Side-chain changes in a minibinder for BolA-like protein 3

The starting design is a helical minibinder of 81 residues, set against BolA-like protein 3 from Cucujiformia (possibly a single domain of it). Every structure and every gain, loss or tie described here comes from computation, not measurement.

Target sequence: MTTIFRSFLTKLRQATIPTNYTKGILGKKLYCQQSPVTEEQISSILKQKYPLATNITVEDVSGGCGAMFNIFIETNDFKGLTVVKQHRNVYETLKEQIKNIHGLHVETRIPK

Starting design: SLEEREERYREALREIADRLMDYLDESEADEDDPEIVREAMQGLGAAQRIREFLLWLAVVPGSEEAERLLEEFEEMMEAFQ

Backbone model:
């Protein structure tokens, strides 16, 4: 059991990406990096993906910069899926949007 | 950039792993104790952060390593419920 936890942590520590060639950091901005992503845009996409959802809530928690969002989705479409797979479904649906944001927090629920 | 964000997520994952390993080493507690694992994960908000960072890496750049780590993470969290 502990070998599982330490083994996972070792792999996590050793994780490297096979990244494409990357350049050094060029220029830093001293202000909020405005994102084109909005609550309305995300909500529209999720409503199209989950038309029978009982609850979809999207909140920009970055003070209107479009950099950080909290998302809550309650839908039967998640039935039979683990939490990771439910969240993956949401991340894949929003793949293009999350390229332009700093962070995304997702909560999912299956209606009773 | 996407490359810089990807690098920062991987660095954050390494930092989380390092801090959790330090916690286990400093506690000298029985590593088979599920309560110790749960405390470490809760005390750092680590479970949610690990899931979120790995999901981004699996979905956006399509990291196969992140996919495998997500599967291991899910199995591990289930074992320590």
């Amino acid at each position: 059991m502990t070998t599982i936890f330490r083994s996972f942590l070792t792999k996590l520590r050793q994780a490297t990406i096979p990244t494409n060639y990357t350049k050094g950091i060029l220029g830093k901005k001293l202000y909020c990096q405005q994102s084109p992503v909005t609550e309305e845009q995300i909500s529209s996409i999720l409503k199209q993906k989950y038309p029978l959802a009982t609850n979809i809530t999207v909140e920009d928690v970055s003070g209107g910069c479009g950099a950080m969002f909290n998302i809550f989705i309650e839908t039967n479409d998640f039935k039979g899926l683990t939490v990771v797979k439910q969240h993956r479904n949401v991340y894949e649906t929003l793949k293009e949007q999350i390229k332009n944001i700093h962070g995304l927090h997702v909560e999912t629920r299956i209606p009773k | 950039s996407l490359e810089e964000r990807e690098e920062r997520y991987r660095e954050a994952l390494r930092e989380i792993a390092d801090r959790l390993m330090d916690y286990l080493d400093e506690s000298e507690a029985d590593e088979d104790d599920p309560e110790i694992v749960r405390e470490a994960m809760q005390g750092l908000g680590a479970a949610q952060r690990i899931r979120e960072f790995l999901l981004w890496l699996a979905v956006v750049p399509g990291s196969e390593e992140a996919e495998r780590l997500l599967e291991e993470f899910e199995e591990m969290m289930e074992a320590f419920q």

Binder helices 1, 2 and 4 gather around the target's N-terminal helix, covering its hydrophobic Phe5, Phe8, Leu9 and Leu12 and forming salt bridges with Arg6, Lys11 and Arg13. Binder helix 3 lies along a second target patch, from Val84 to His105. Each variant alters the binder and is compared with the parent, the best design up to that point.

Variant 1. With E31D and A58V, the design is predicted to bind more tightly. The shorter Asp31 keeps the loop's salt bridge to target Arg6 and now rests against target Thr3, while Val58 on helix 3 just reaches target Arg88. Binder Asp32 also gains hydrogen bonds to the backbone of target Ile4 and Phe5, so a better-seated loop may contribute. Both changes are kept.

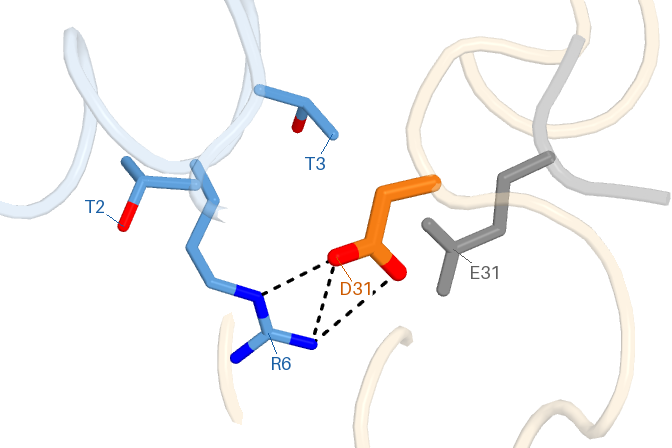
E31D near target Thr2, Thr3 and Arg6, with the old side chain in gray, the new one in orange and target residues in blue. Throughout, dashed lines are the polar contacts of just the one model drawn; a bond that most other predictions lack is treated as absent in the text.

Variant 2. R5E, V59L and E65A together are predicted to diminish binding sharply. The complex can no longer be modelled reliably, leaving only the old contacts as clues. Binder Arg5 donated hydrogen bonds to the backbone of target Lys99 and Ile101, which glutamate cannot do. Val59 fitted against target Tyr91, Glu92 and Lys95, where leucine may be crowded, and Glu65 touched target Ala15. The parent stays.

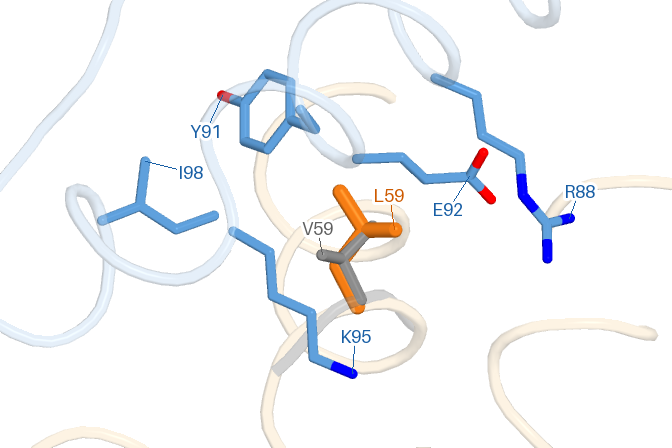
V59L laid onto the parent's pose, with target Arg88, Tyr91, Glu92, Lys95 and Ile98.

Variant 3. For E7A with R51L, predicted affinity is higher. Leu51 on helix 3 gives up arginine's hydrogen bond to target His87 but still lies against that ring and target Val84, a surface that plausibly suits a nonpolar side chain. On helix 1, position 7 trades contact with target Tyr21 for a light touch on Ile17. This becomes the parent.

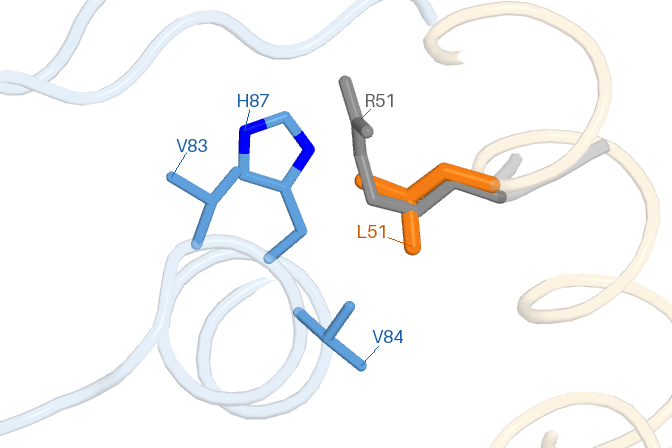
R51L beside target Val83, Val84 and His87.

Variant 4. Combining Q48R and L55F has a strongly negative predicted effect. No dependable binding arrangement emerges. In the parent, Gln48 lies against target His105 and hydrogen-bonds to the Val106 backbone, while Leu55 nestles among target His87, Arg88 and Tyr91. Either larger replacement could crowd helix 3, and both are dropped.

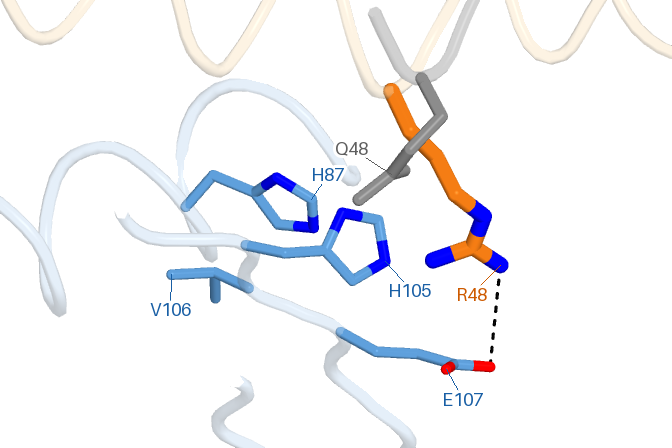
Q48R with target His87, His105, Val106 and Glu107.

Variant 5. The pair D18T and V58Q is predicted to bind far more weakly. Threonine cannot reproduce binder Asp18's salt bridge to target Arg13, and glutamine puts a longer, polar group where Val58 grazed target Arg88. The variant's placement is too uncertain to show which matters, and the parent is retained.

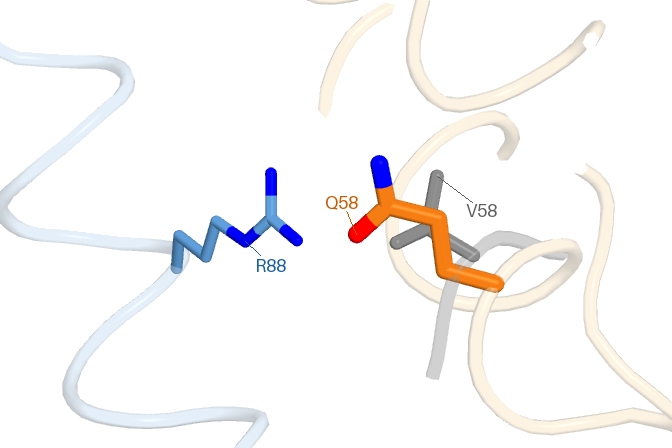
V58Q laid onto the parent's pose, near target Arg88.

Variant 6. R10V, M21L and E74D are jointly predicted to boost binding. On helix 1, Val10 keeps a suitably nonpolar contact with target Ile17, and Leu21 stays against target Arg6 and Leu9 while exchanging Thr10 for Arg13. Asp74 on helix 4 preserves glutamate's hydrogen bond to target Thr82 and salt bridge to Lys85. Binder Glu65 also gains a hydrogen bond to the target's Thr16 backbone. All three go forward, with the credit undivided.

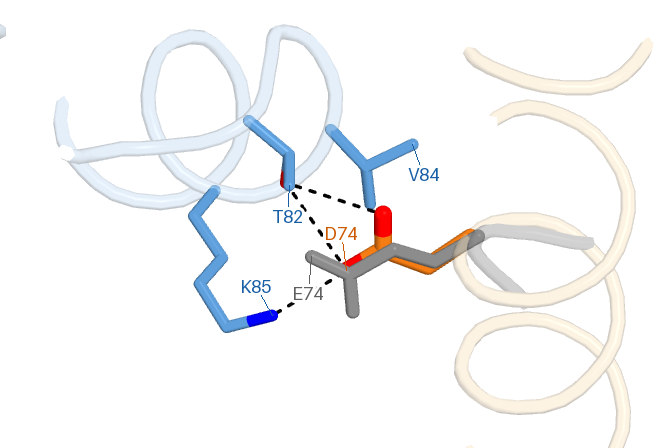
E74D among target Thr82, Val84 and Lys85.

Variant 7. L44D plus E78Q gives a positive predicted effect. Loop position 44 has no lasting contact with the target before or after, and Gln78 on helix 4 touches target Thr82 just as glutamate did. The contacts do not explain the gain. Both changes join the parent.

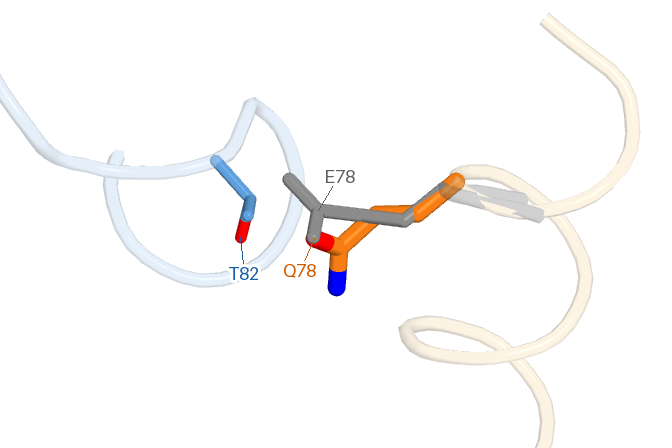
E78Q next to target Thr82.

Variant 8. With E11R and R14Q on helix 1, predicted affinity is essentially unchanged. Arg11 only brushes target Tyr21. Gln14 keeps arginine's hydrogen bond to the backbone of target Ala15 and adds one to that of Arg13, suggesting that a neutral donor can serve here. Neither change is adopted.

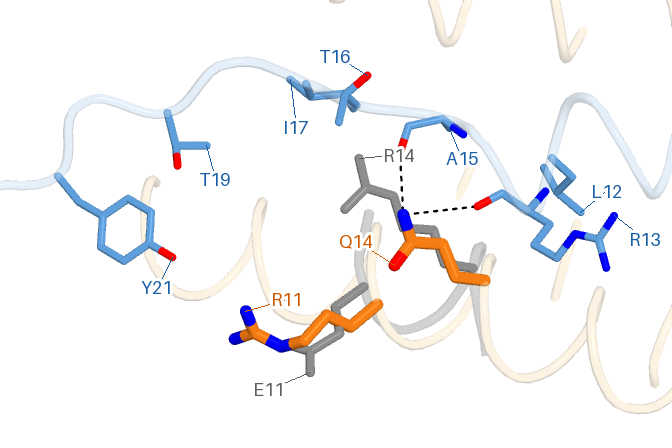
R14Q and E11R along target Leu12, Arg13, Ala15, Thr16, Ile17 and Tyr21.

Variant 9. L21F and Q48E have a roughly neutral predicted effect. Phe21 extends leucine's coverage of target Leu9 and Arg13 to Arg6 and Thr10. Glu48 loses glutamine's contacts and brings its negative charge near target Glu107. A gain may offset a cost, or both may matter little. The parent stands.

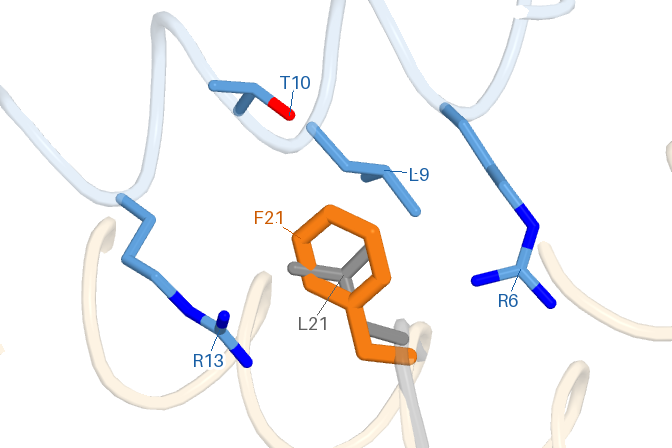
L21F against target Arg6, Leu9, Thr10 and Arg13.

Variant 10. L69A and F73Y, both on helix 4, make predicted affinity much lower. The model finds no trustworthy way to dock this variant. Leu69 covered target Lys11 and Leu12, and Phe73 touched target Phe8 and Val84, linking the two patches. Alanine may leave a cavity, and tyrosine may force a hydroxyl into nonpolar surroundings. Both are discarded.

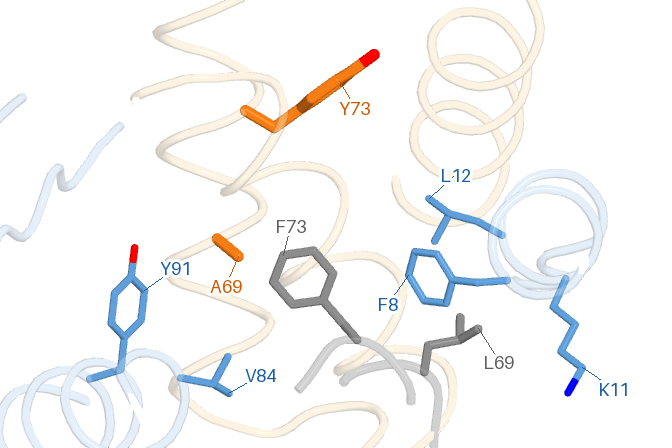
L69A and F73Y laid onto the parent's pose, with target Phe8, Lys11, Leu12, Val84 and Tyr91.

Variant 11. Carrying L24D and L55V, the design is predicted to bind much more weakly. Asp24 on helix 1 forms a salt bridge with target Arg6 but abandons Phe5, and the shorter Val55 no longer reaches target His87. The binder shifts, and its Asp31 loses Arg6. The new charge pair seems poor compensation for the lost hydrophobic cover, and the parent remains.

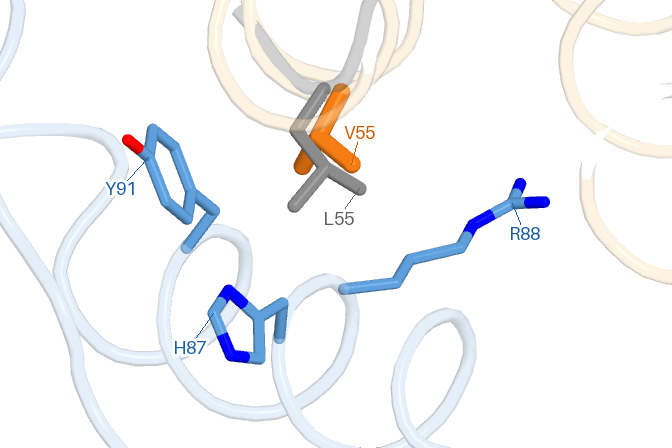
L55V beside target His87, Arg88 and Tyr91.

Variant 12. L55M with D74E is predicted to diminish binding. Met55 keeps leucine's partners and adds target Val84, while Glu74 makes the same contacts as aspartate. Farther off, binder Glu4 and Val60 lose target Ile25 and Lys99. The local contacts offer no clear cause, although leucine's shape may simply fit position 55 better. The variant is set aside.

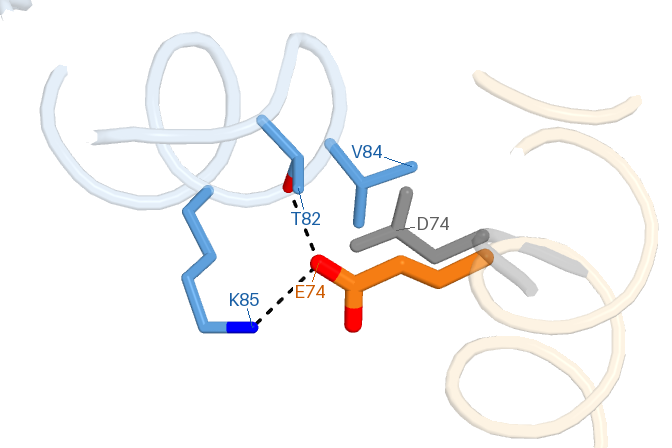
D74E with target Thr82, Val84 and Lys85.

Variant 13. For M41W and F73L, the predicted effect is negative. Trp41 on helix 2 touches target Phe8 as well as Phe5, but Leu73 holds only Phe8 and loses target Val84. Binder Asp31 and Asp32 also leave target Thr3. Tryptophan's bulk may displace that loop, or leucine may be too small to span the patches. Neither is kept.

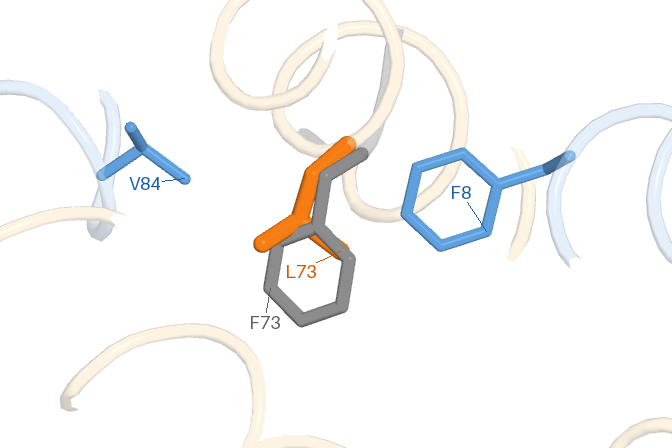
F73L near target Phe8 and Val84.

Variant 14. M41R and E67A yield a lower predicted affinity. The charged Arg41 does not maintain methionine's contact with target Phe5, and Ala67 on helix 4 forfeits the salt bridge to target Arg88. Either loss could account for the result, so the parent keeps both residues.

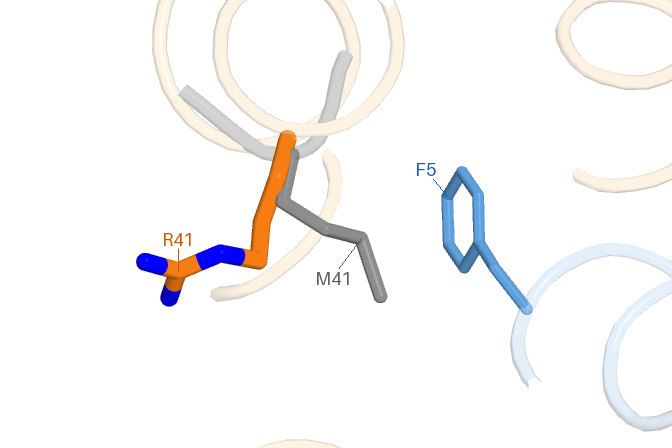
M41R near target Phe5.

Variant 15. Together, L13F and L21Q on helix 1 are predicted to diminish binding greatly. Phe13 loses leucine's contact with target Leu12, as does the neighboring binder Ala17. Polar Gln21 only skims target Arg6 and Leu9, where methionine, leucine and phenylalanine all made fuller contact. The hydrophobic face probably fits less closely, and the parent is unchanged.

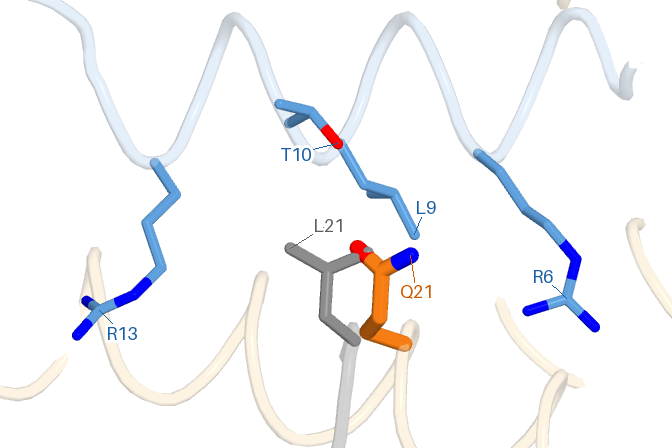
L21Q with target Arg6, Leu9, Thr10 and Arg13.

Variant 16. A design with E6D and L20Y is predicted to bind more weakly. On helix 1, Asp6 picks up target Thr19, and Tyr20 touches target Phe5 as well as Leu9. However, binder Glu4, Asp31 and Val60 lose target Ile25, Thr3 and Lys99, respectively, perhaps because the larger ring disturbs the overall fit. These changes are not carried forward.

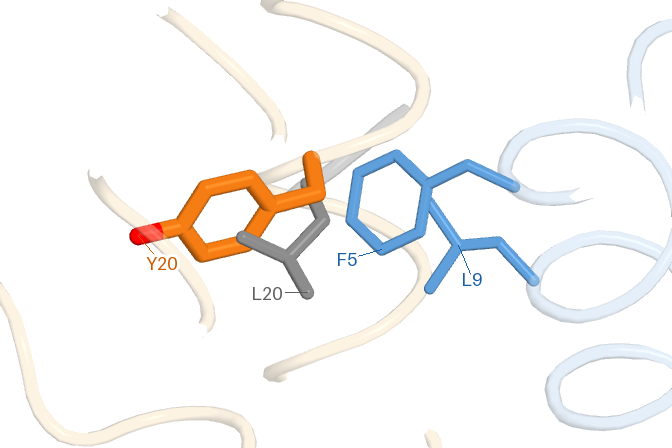
L20Y against target Phe5 and Leu9.

Variant 17. R14Q with Q48A leaves predicted affinity about level. Gln14 again hydrogen-bonds to the backbone of target Arg13 and Ala15, while Ala48 gives up target His105 and Val106. Since R14Q also appeared in the neutral variant 8, Gln48's contacts seem dispensable, which casts more suspicion on L55F in variant 4. The parent is retained.

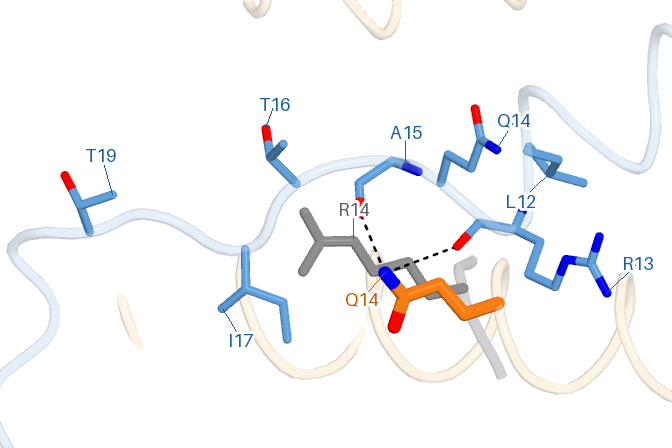
R14Q beside target Leu12, Arg13, Gln14, Ala15, Thr16 and Ile17.

The best design overall is variant 7, carrying E7A, R10V, M21L, E31D, L44D, R51L, A58V, E74D and E78Q. It is predicted to bind far more tightly than the starting design, and its interface is modelled with confidence.

Final design: SLEEREARYVEALREIADRLLDYLDESEADDDDPEIVREAMQGDGAAQRILEFLLWLVVVPGSEEAERLLEEFDEMMQAFQ

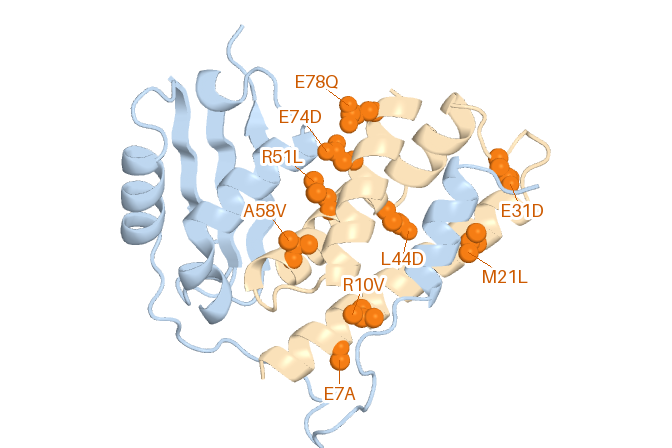
The whole final complex, with the target in pale blue, the binder in pale orange and side chains that differ from the start as orange spheres.

The predictions favor close hydrophobic cover of both target patches, though every change was tested in company, so single-position preferences are inferences. Target Phe5, Phe8, Leu9 and Leu12 are well served by binder leucines at 13, 20, 24 and 69, methionine at 41 and a sizeable nonpolar residue at 21. Binder Phe73 links that patch to target Val84, and Leu51, Leu55 and Val59 continue the cover over His87, Arg88 and Tyr91. Every variant replacing Leu55 or Phe73 has lower predicted affinity.

Around this core, the predictions favor acidic binder residues facing the target's positive charges: Asp31 at Arg6, Asp18 at Arg13, Asp74 at Lys85 and Glu67 at Arg88. They also favor keeping binder Arg5 as a donor to the target backbone near Ile101, while position 14 accepts glutamine and position 48 accepts alanine or glutamate. They argue against polar or charged groups at binder positions 21, 24 and 41, against shrinking Leu55, Leu69 or Phe73, and against larger rings at 13, 20, 41 and 55, even where the extra bulk touches more of the target.